The target was the gamma subunit of a bacterial 2-oxoacid:ferredoxin oxidoreductase.

Target sequence: MQERIIFAGFGGQGILFMGKLLCFAMMNKGLHVTYIPSYGAEMRGGTANCHVIVSDTPIASPLVTRATMSVVMNQPSYEKFKTRLEDGAYFFVNSSLVRTTEPPENVNILQVPATEKAHELGDVRLANMIMFGVINTAKKFMDTDYLFSQLPEFLGKKKLKFLDANKKAILEGERYAKDVLGIV

Starting minibinder sequence: DLEEMLAGMTDEQVIEELKKLKKKFPGSEVAVRRNGKTGKIIVAFRKGDEPQMILRLPPSLAKISIAEILQL

Backbone model:
Amino acid sequence: MQERIIFAGFGGQGILFMGKLLCFAMMNKGLHVTYIPSYGAEMRGGTANCHVIVSDTPIASPLVTRATMSVVMNQPSYEKFKTRLEDGAYFFVNSSLVRTTEPPENVNILQVPATEKAHELGDVRLANMIMFGVINTAKKFMDTDYLFSQLPEFLGKKKLKFLDANKKAILEGERYAKDVLGIV
Amino acid sequence: DLEEMLAGMTDEQVIEELKKLKKKFPGSEVAVRRNGKTGKIIVAFRKGDEPQMILRLPPSLAKISIAEILQL
Repeated sequence: MQERIIFAGFGGQGILFMGKLLCFAMMNKGLHVTYIPSYGAEMRGGTANCHVIVSDTPIASPLVTRATMSVVMNQPSYEKFKTRLEDGAYFFVNSSLVRTTEPPENVNILQVPATEKAHELGDVRLANMIMFGVINTAKKFMDTDYLFSQLPEFLGKKKLKFLDANKKAILEGERYAKDVLGIV
Repeated sequence: DLEEMLAGMTDEQVIEELKKLKKKFPGSEVAVRRNGKTGKIIVAFRKGDEPQMILRLPPSLAKISIAEILQL
């Protein structure tokens, strides 16, 4: 198993938090992992991205040129990264903020209204964890019980008060993936 | 050698040294690589595509210390 992943969207904390959580949890399962944040002049408007590789075999390069999956949370990230997917890849799109204009061919595009669902839960900052619940269900990175076992240590003392909200968001993403996207 | 010095430290001391090092590279972000076979962790402070500092850490770091490294 190897997943070469681009996470991209608004502001560094939300997108980087997703990539860091995946890396943390998969490291603790004993997999080969790389996490590389990328900021820069390549995108205006405060967008961020990170490259994540998780693999049961050694990783030759930490940079993702053709992703096996990408997660995009805003329109600039969609336009930037829609051309950087391999055939058969999974393309998760925050449909609350992204229109899938001129969609790439030969990829599985999954539309997730993550921002709208986070608002329904009472905090739009939860959109990234709703999306995390979707991608974990779709790609089967880890059991939900295992993921929840990792959250307290990942959050640390300062953010532990957000544990239950993050769990709820992840469960909503899991429900959406199963009930709406038809993922088994 | 900084890597040898870190190998002799407690997890708490390693985190404190990494915080000091990050301050020398303002605007940098932490990249992490873990070898799943050996458990060795490589940490890099990067500015854009350019690594500013690269360190190898021992595999014995506790989960909470890894979480702190990822969040530097």

All structures and binding outcomes here were computed predictions, with no experiment behind them.

## Step 1: A31G and K37E

When it came to A31G with K37E, predicted binding got far worse. In the starting design, the initial reference, Ala31 on the first strand rested against target Ile36, while loop residue Lys37 grazed target His32. The variant could not be placed reliably on the target. Either the lost methyl group or the reversed charge could have been responsible, and neither replacement was kept.

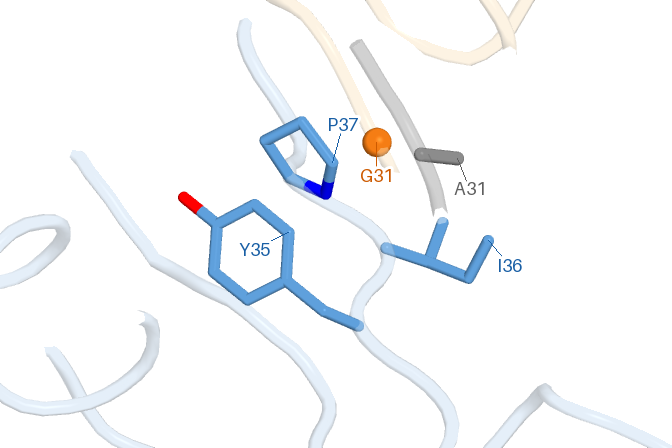
A31G is shown with the old side chain gray, the new one orange, and target Tyr35, Ile36 and Pro37 blue. Here and below, any dashes link polar atoms that lie close in one sampled model; the text follows the consensus of the predictions, so the two can differ.

## Step 2: R33V

For modelled binding, R33V was highly detrimental. Arg33, on the binder's first strand, had lain against target Thr34 and hydrogen-bonded to the backbone of target Ile59. Valine's side chain cannot make that bond, which this reference may have needed. No dependable complex emerged, and the reference stood.

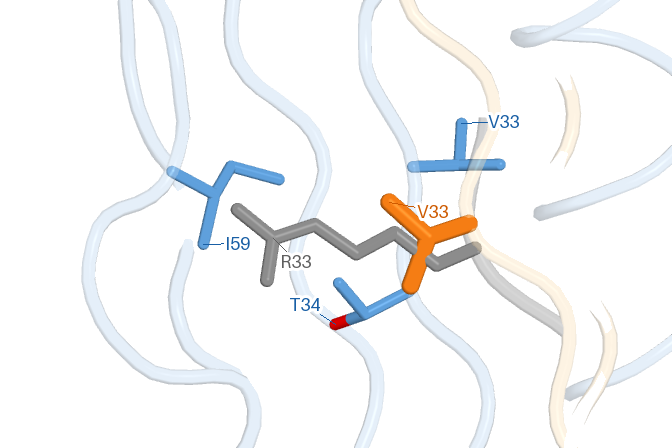
R33V is shown with target Val33, Thr34 and Ile59.

## Step 3: Q71N

What Q71N did to predicted binding was leave it about as it was. Gln71, in the binder's third helix, only brushed target Lys20 and Phe154, and asparagine did likewise. Shortening such a peripheral amide apparently mattered little, and Gln71 stayed.

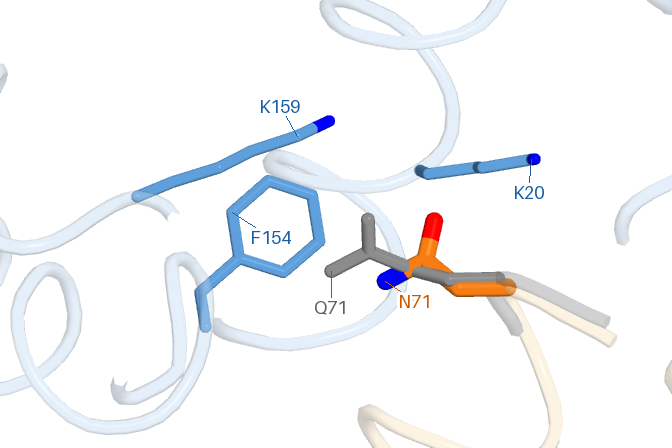
Q71N is shown with target Lys20, Phe154 and Lys159.

## Step 4: A67G and L70V

A67G with L70V was expected to leave the binder holding the target far less tightly. Both original residues, in the third helix, had pressed against target Phe24, and Leu70 also met target Lys20 through packing and a backbone hydrogen bond. Smaller residues plausibly covered the aromatic ring less well, although there was no trustworthy structure to show it. The pair was discarded.

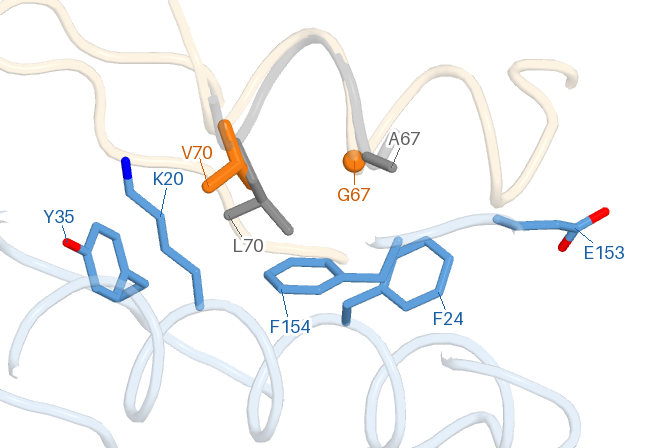
L70V and A67G are overlaid on the reference pose near target Lys20, Phe24 and Tyr35.

## Step 5: R33K, K63N and I66F

As a variant of the reference, R33K with K63N and I66F was a much weaker predicted binder and was dropped. It altered three contact points at once: binder Arg33 at target Thr34 and Ile59, loop residue Lys63 at target Asn28, and helical Ile66 at target Phe24. Its position on the target was uncertain, and no single replacement could be blamed.

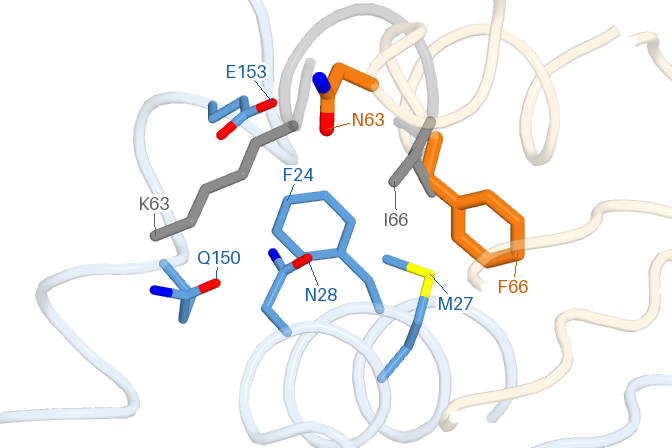
I66F and K63N are shown with target Phe24, Met27 and Asn28.

## Step 6: R46E, L70V and Q71I

R46E, L70V and Q71I, applied together, yielded a far looser binder in the prediction, with no clear placement. Binder Arg46, on the second strand, had only skimmed target Ile36, and Gln71 was similarly marginal. Leu70 had the firmest contacts, so its shortening was again a suspect, though never tested alone. The reference was retained.

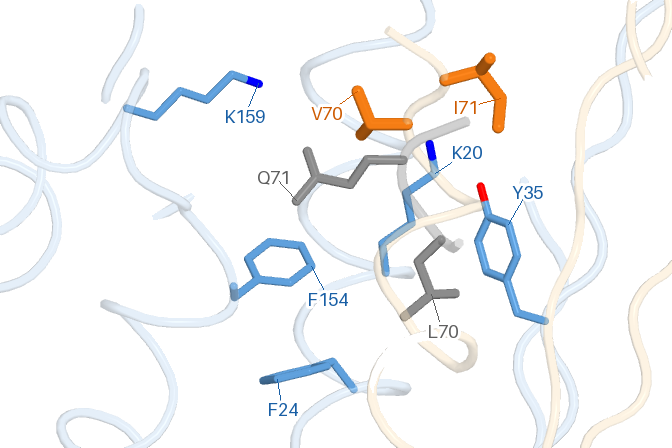
L70V and Q71I are overlaid on the reference pose near target Lys20, Phe24 and Phe154.

## Step 7: N35L and A67R

When it came to N35L with A67R, computed binding got much worse, and both were rejected. Asn35, on the binder's first strand, had lightly touched target His32, whereas Ala67 sat against target Phe24. A long, charged arginine may not have fitted there, but the complex was too uncertain to tell.

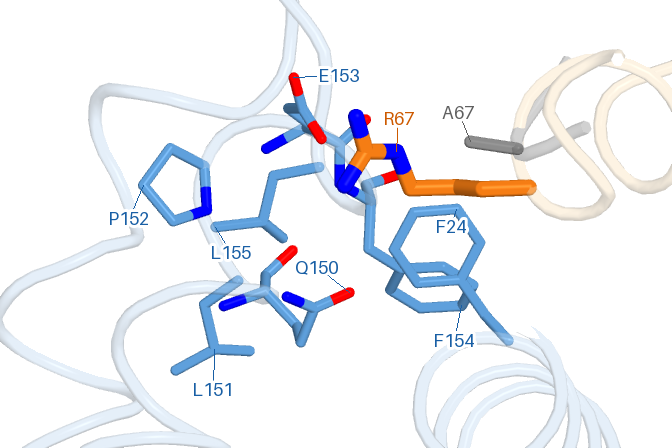
A67R is overlaid on the reference pose near target Phe24, Glu153 and Phe154.

## Step 8: R33V, R34Y and N35D

For predicted binding, the combination of R33V, R34Y and N35D was beneficial, and it became the reference. On the binder's first strand, Val33 still met target Thr34 but lacked the bond to target Ile59. Tyr34 gave up arginine's hydrogen bonds to the backbone of target Met27 and Leu31, while keeping the packing against Met27 and the backbone pairing with target Val33. Asp35 still grazed target His32, and binder Val32 lost its packing against Met27.

These losses did not explain the gain. Since R33V alone had been damaging, one or both neighboring replacements apparently compensated, perhaps because an aromatic ring suited methionine or because the strand carried less positive charge.

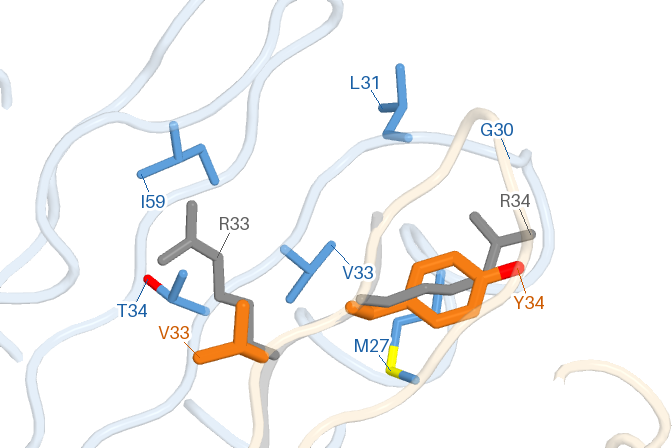
R34Y and R33V are shown with target Met27, Leu31, Val33, Thr34 and Ile59.

## Step 9: Y34F and D49G

What Y34F and D49G did to modelled binding was weaken it, so neither was adopted. Binder Phe34 preserved tyrosine's contacts and added one with target Leu31, while loop position 49 had no lasting contact before or after. The contacts left the decline unexplained; the missing hydroxyl or a floppier loop could have contributed.

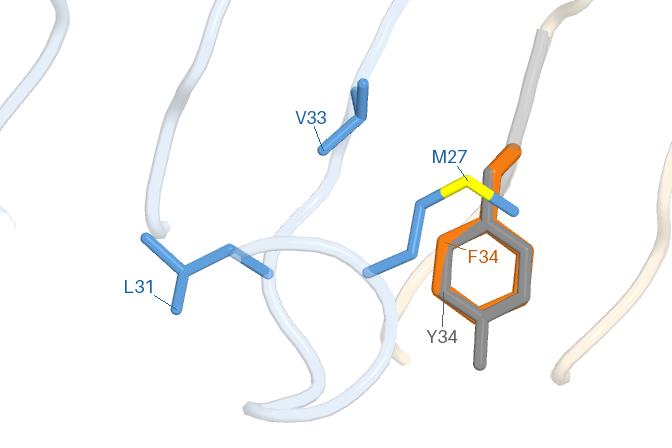
Y34F is shown with target Met27, Leu31 and Val33.

## Step 10: V33I, G36H and D49T

V33I, G36H and D49T were expected to leave the binder attached far less tightly, and were set aside. Binder Val33 had touched target Thr34, and the backbone of loop residue Gly36 had hydrogen-bonded to target His32. Glycine permits backbone shapes that histidine resists, so the loop may have been strained, but no reliable structure supported that inference.

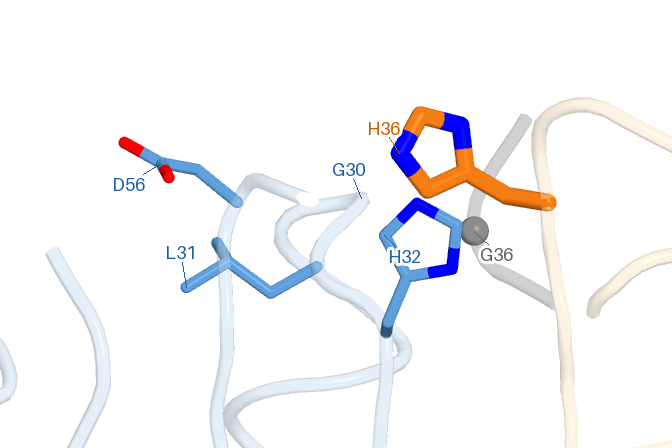
G36H is shown with target Gly30, Leu31, His32 and Asp56.

## Step 11: V33I and L70D

As a variant of the reference, V33I with L70D was a much weaker computed binder, lacking a credible bound arrangement. In this reference, binder Leu70 lay against target Phe24 and Tyr35. Burying a carboxylate beside those rings would probably be costly, although V33I might also have hurt. Neither was kept.

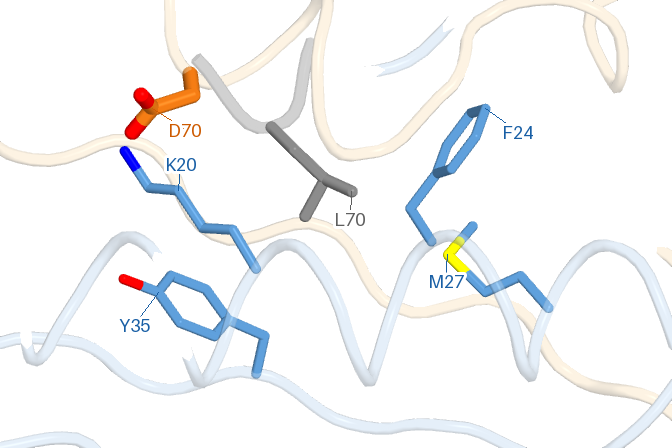
L70D is overlaid on the reference pose near target Lys20, Phe24, Met27 and Tyr35.

## Step 12: V33I, K63S and L70I

V33I, K63S and L70I, applied to this binder, yielded far looser predicted binding and no settled complex. Serine lacked the reach of binder Lys63 toward target Asn28 and Glu153, and isoleucine, though as hydrophobic as Leu70, branches closer to the helix backbone. V33I had now appeared in three poor variants without being isolated. The reference held.

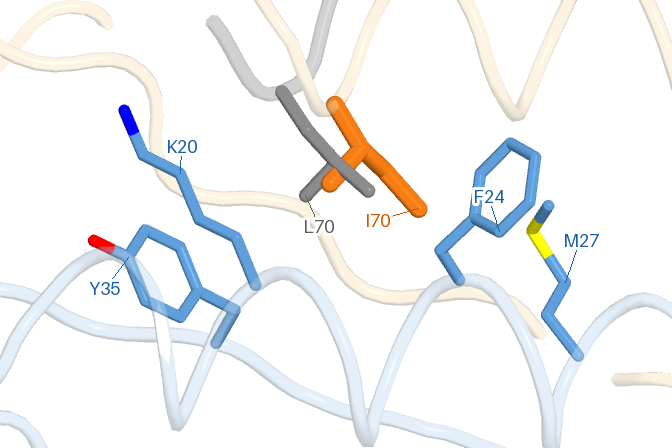
L70I is shown with target Lys20, Phe24, Met27 and Tyr35.

## Step 13: K63N

When it came to K63N alone, modelled binding got far worse, and the binder's placement became unreliable. Lys63 had stretched from its loop to target Asn28 and Glu153. Its length, and perhaps its positive charge near the glutamate, seemed important in this reference, so lysine stayed.

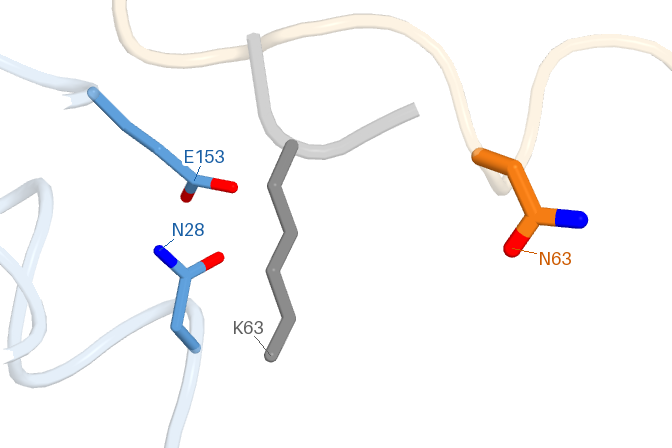
K63N is overlaid on the reference pose near target Asn28 and Glu153.

## Step 14: Y34R, D35N and Q71K

For computed binding, Y34R with D35N and Q71K was strongly detrimental, and the variant was abandoned. It removed the binder's aromatic ring from target Met27 and changed Gln71, which by now rested on target Phe154. No convincing complex formed. Apart from Q71K, this recreated the sequence of step 2, again suggesting that binder Val33 depended on Tyr34, Asp35 or both.

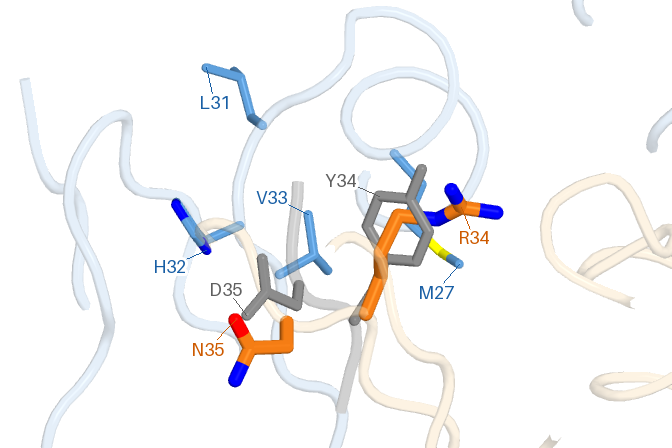
Y34R and D35N are overlaid on the reference pose near target Met27, Leu31, His32 and Val33.

## Step 15: D35N, G36R and A67T

What D35N, G36R and A67T did to predicted binding was weaken it greatly, leaving the new contacts undefined. Binder Asp35 and Gly36 had sat by target His32, and Ala67 had nestled against target Phe24 and Phe154. Enlarging either small residue could have disturbed a close fit. The reference was unchanged.

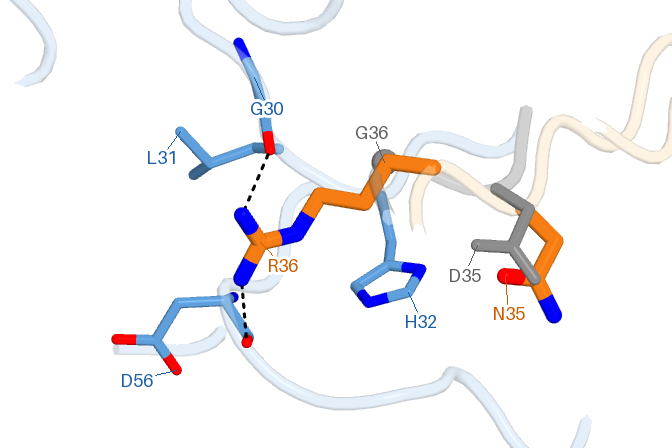
G36R and D35N are shown with target Gly30, Leu31, His32 and Asp56.

## Step 16: G48N and Q52V

G48N with Q52V was expected to leave the binder gripping the target more tightly, and both entered the reference. Neither loop position 48 nor position 52 on the third strand made persistent target contact, before or after, so contacts offered no explanation. Valine favors strands and might have steadied the binder's sheet, but its effect was not separated from that of Asn48.

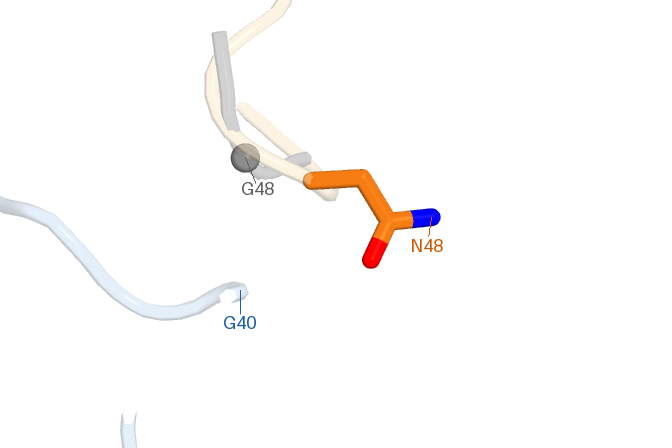
G48N is shown with target Gly40.

## Step 17: I66K

As a variant of the reference, I66K was a stronger predicted binder and was carried forward. In the third helix, Ile66 had by then been leaning on target Met27, whereas Lys66 reached both Met27 and Phe24. Binder Ala67 also gained contact with target Glu153, and Leu70 with target Cys23. Lysine's long hydrocarbon stem plausibly spanned this nonpolar patch while its charged tip stayed in water.

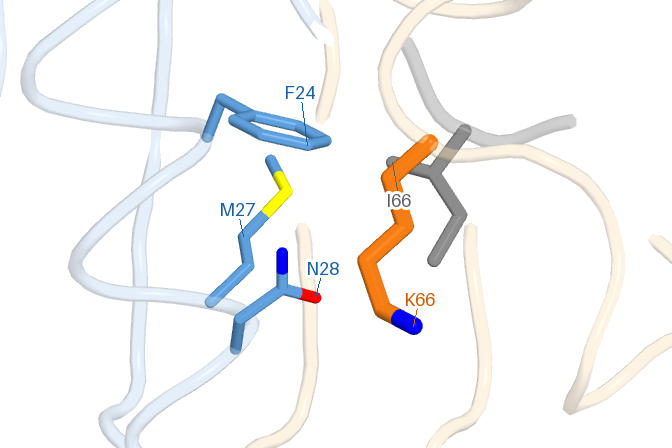
I66K is shown with target Phe24, Met27 and Asn28.

## Step 18: A31G

A31G, applied to this binder, yielded a design roughly equivalent to the reference in predicted binding, and was not adopted. Ala31's packing against target Ile36 gave way to glancing contacts with target Tyr35, Ile36 and Pro37, while binder Tyr34 gained packing against target Val33. The methyl group seemed dispensable here. That cast suspicion on K37E in step 1, although the surrounding sequence had since changed.

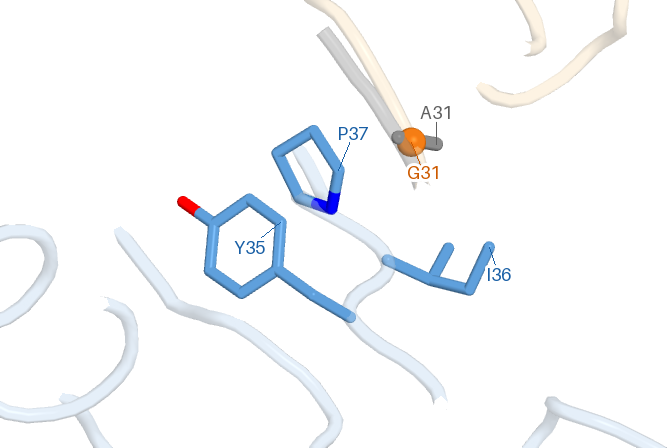
A31G is shown with target Tyr35, Ile36 and Pro37.

## The resulting design

The best design came from step 17 and carried R33V, R34Y, N35D, G48N, Q52V and I66K. Its predicted binding was far better than that of the starting design, with a confidently modelled interface.

Final sequence: DLEEMLAGMTDEQVIEELKKLKKKFPGSEVAVVYDGKTGKIIVAFRKNDEPVMILRLPPSLAKISKAEILQL

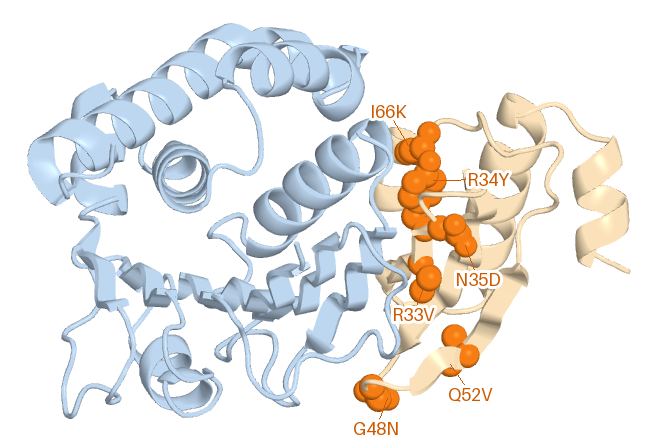
The final complex is shown with the target pale blue, the binder pale orange, and side chains that differ from the start as orange spheres.

## What the target wanted

The predictions favored a binder strand whose Val32 and Tyr34 paired backbone to backbone with target Tyr35 and Val33, and whose side chains at those positions covered target Met27. Around them, binder Glu29 met target Pro37 and Tyr39, Ala31 and Arg46 met target Ile36, and Gly36 bonded to target His32. Valine at binder position 33, against target Thr34, was favored only in the company of Tyr34 and Asp35.

They also favored a helix covering target Phe24, with a long lysine at 66, a small alanine at 67 and a hydrophobic leucine at 70, followed by Gln71 bonding to the backbone of target Phe154. The clearest things to avoid were R33V on its own and K63N, although Lys63 was not among the final design's main contacts. Variants that enlarged Gly36 or replaced Ala67 or Leu70 also fared badly in the predictions, but always alongside other replacements.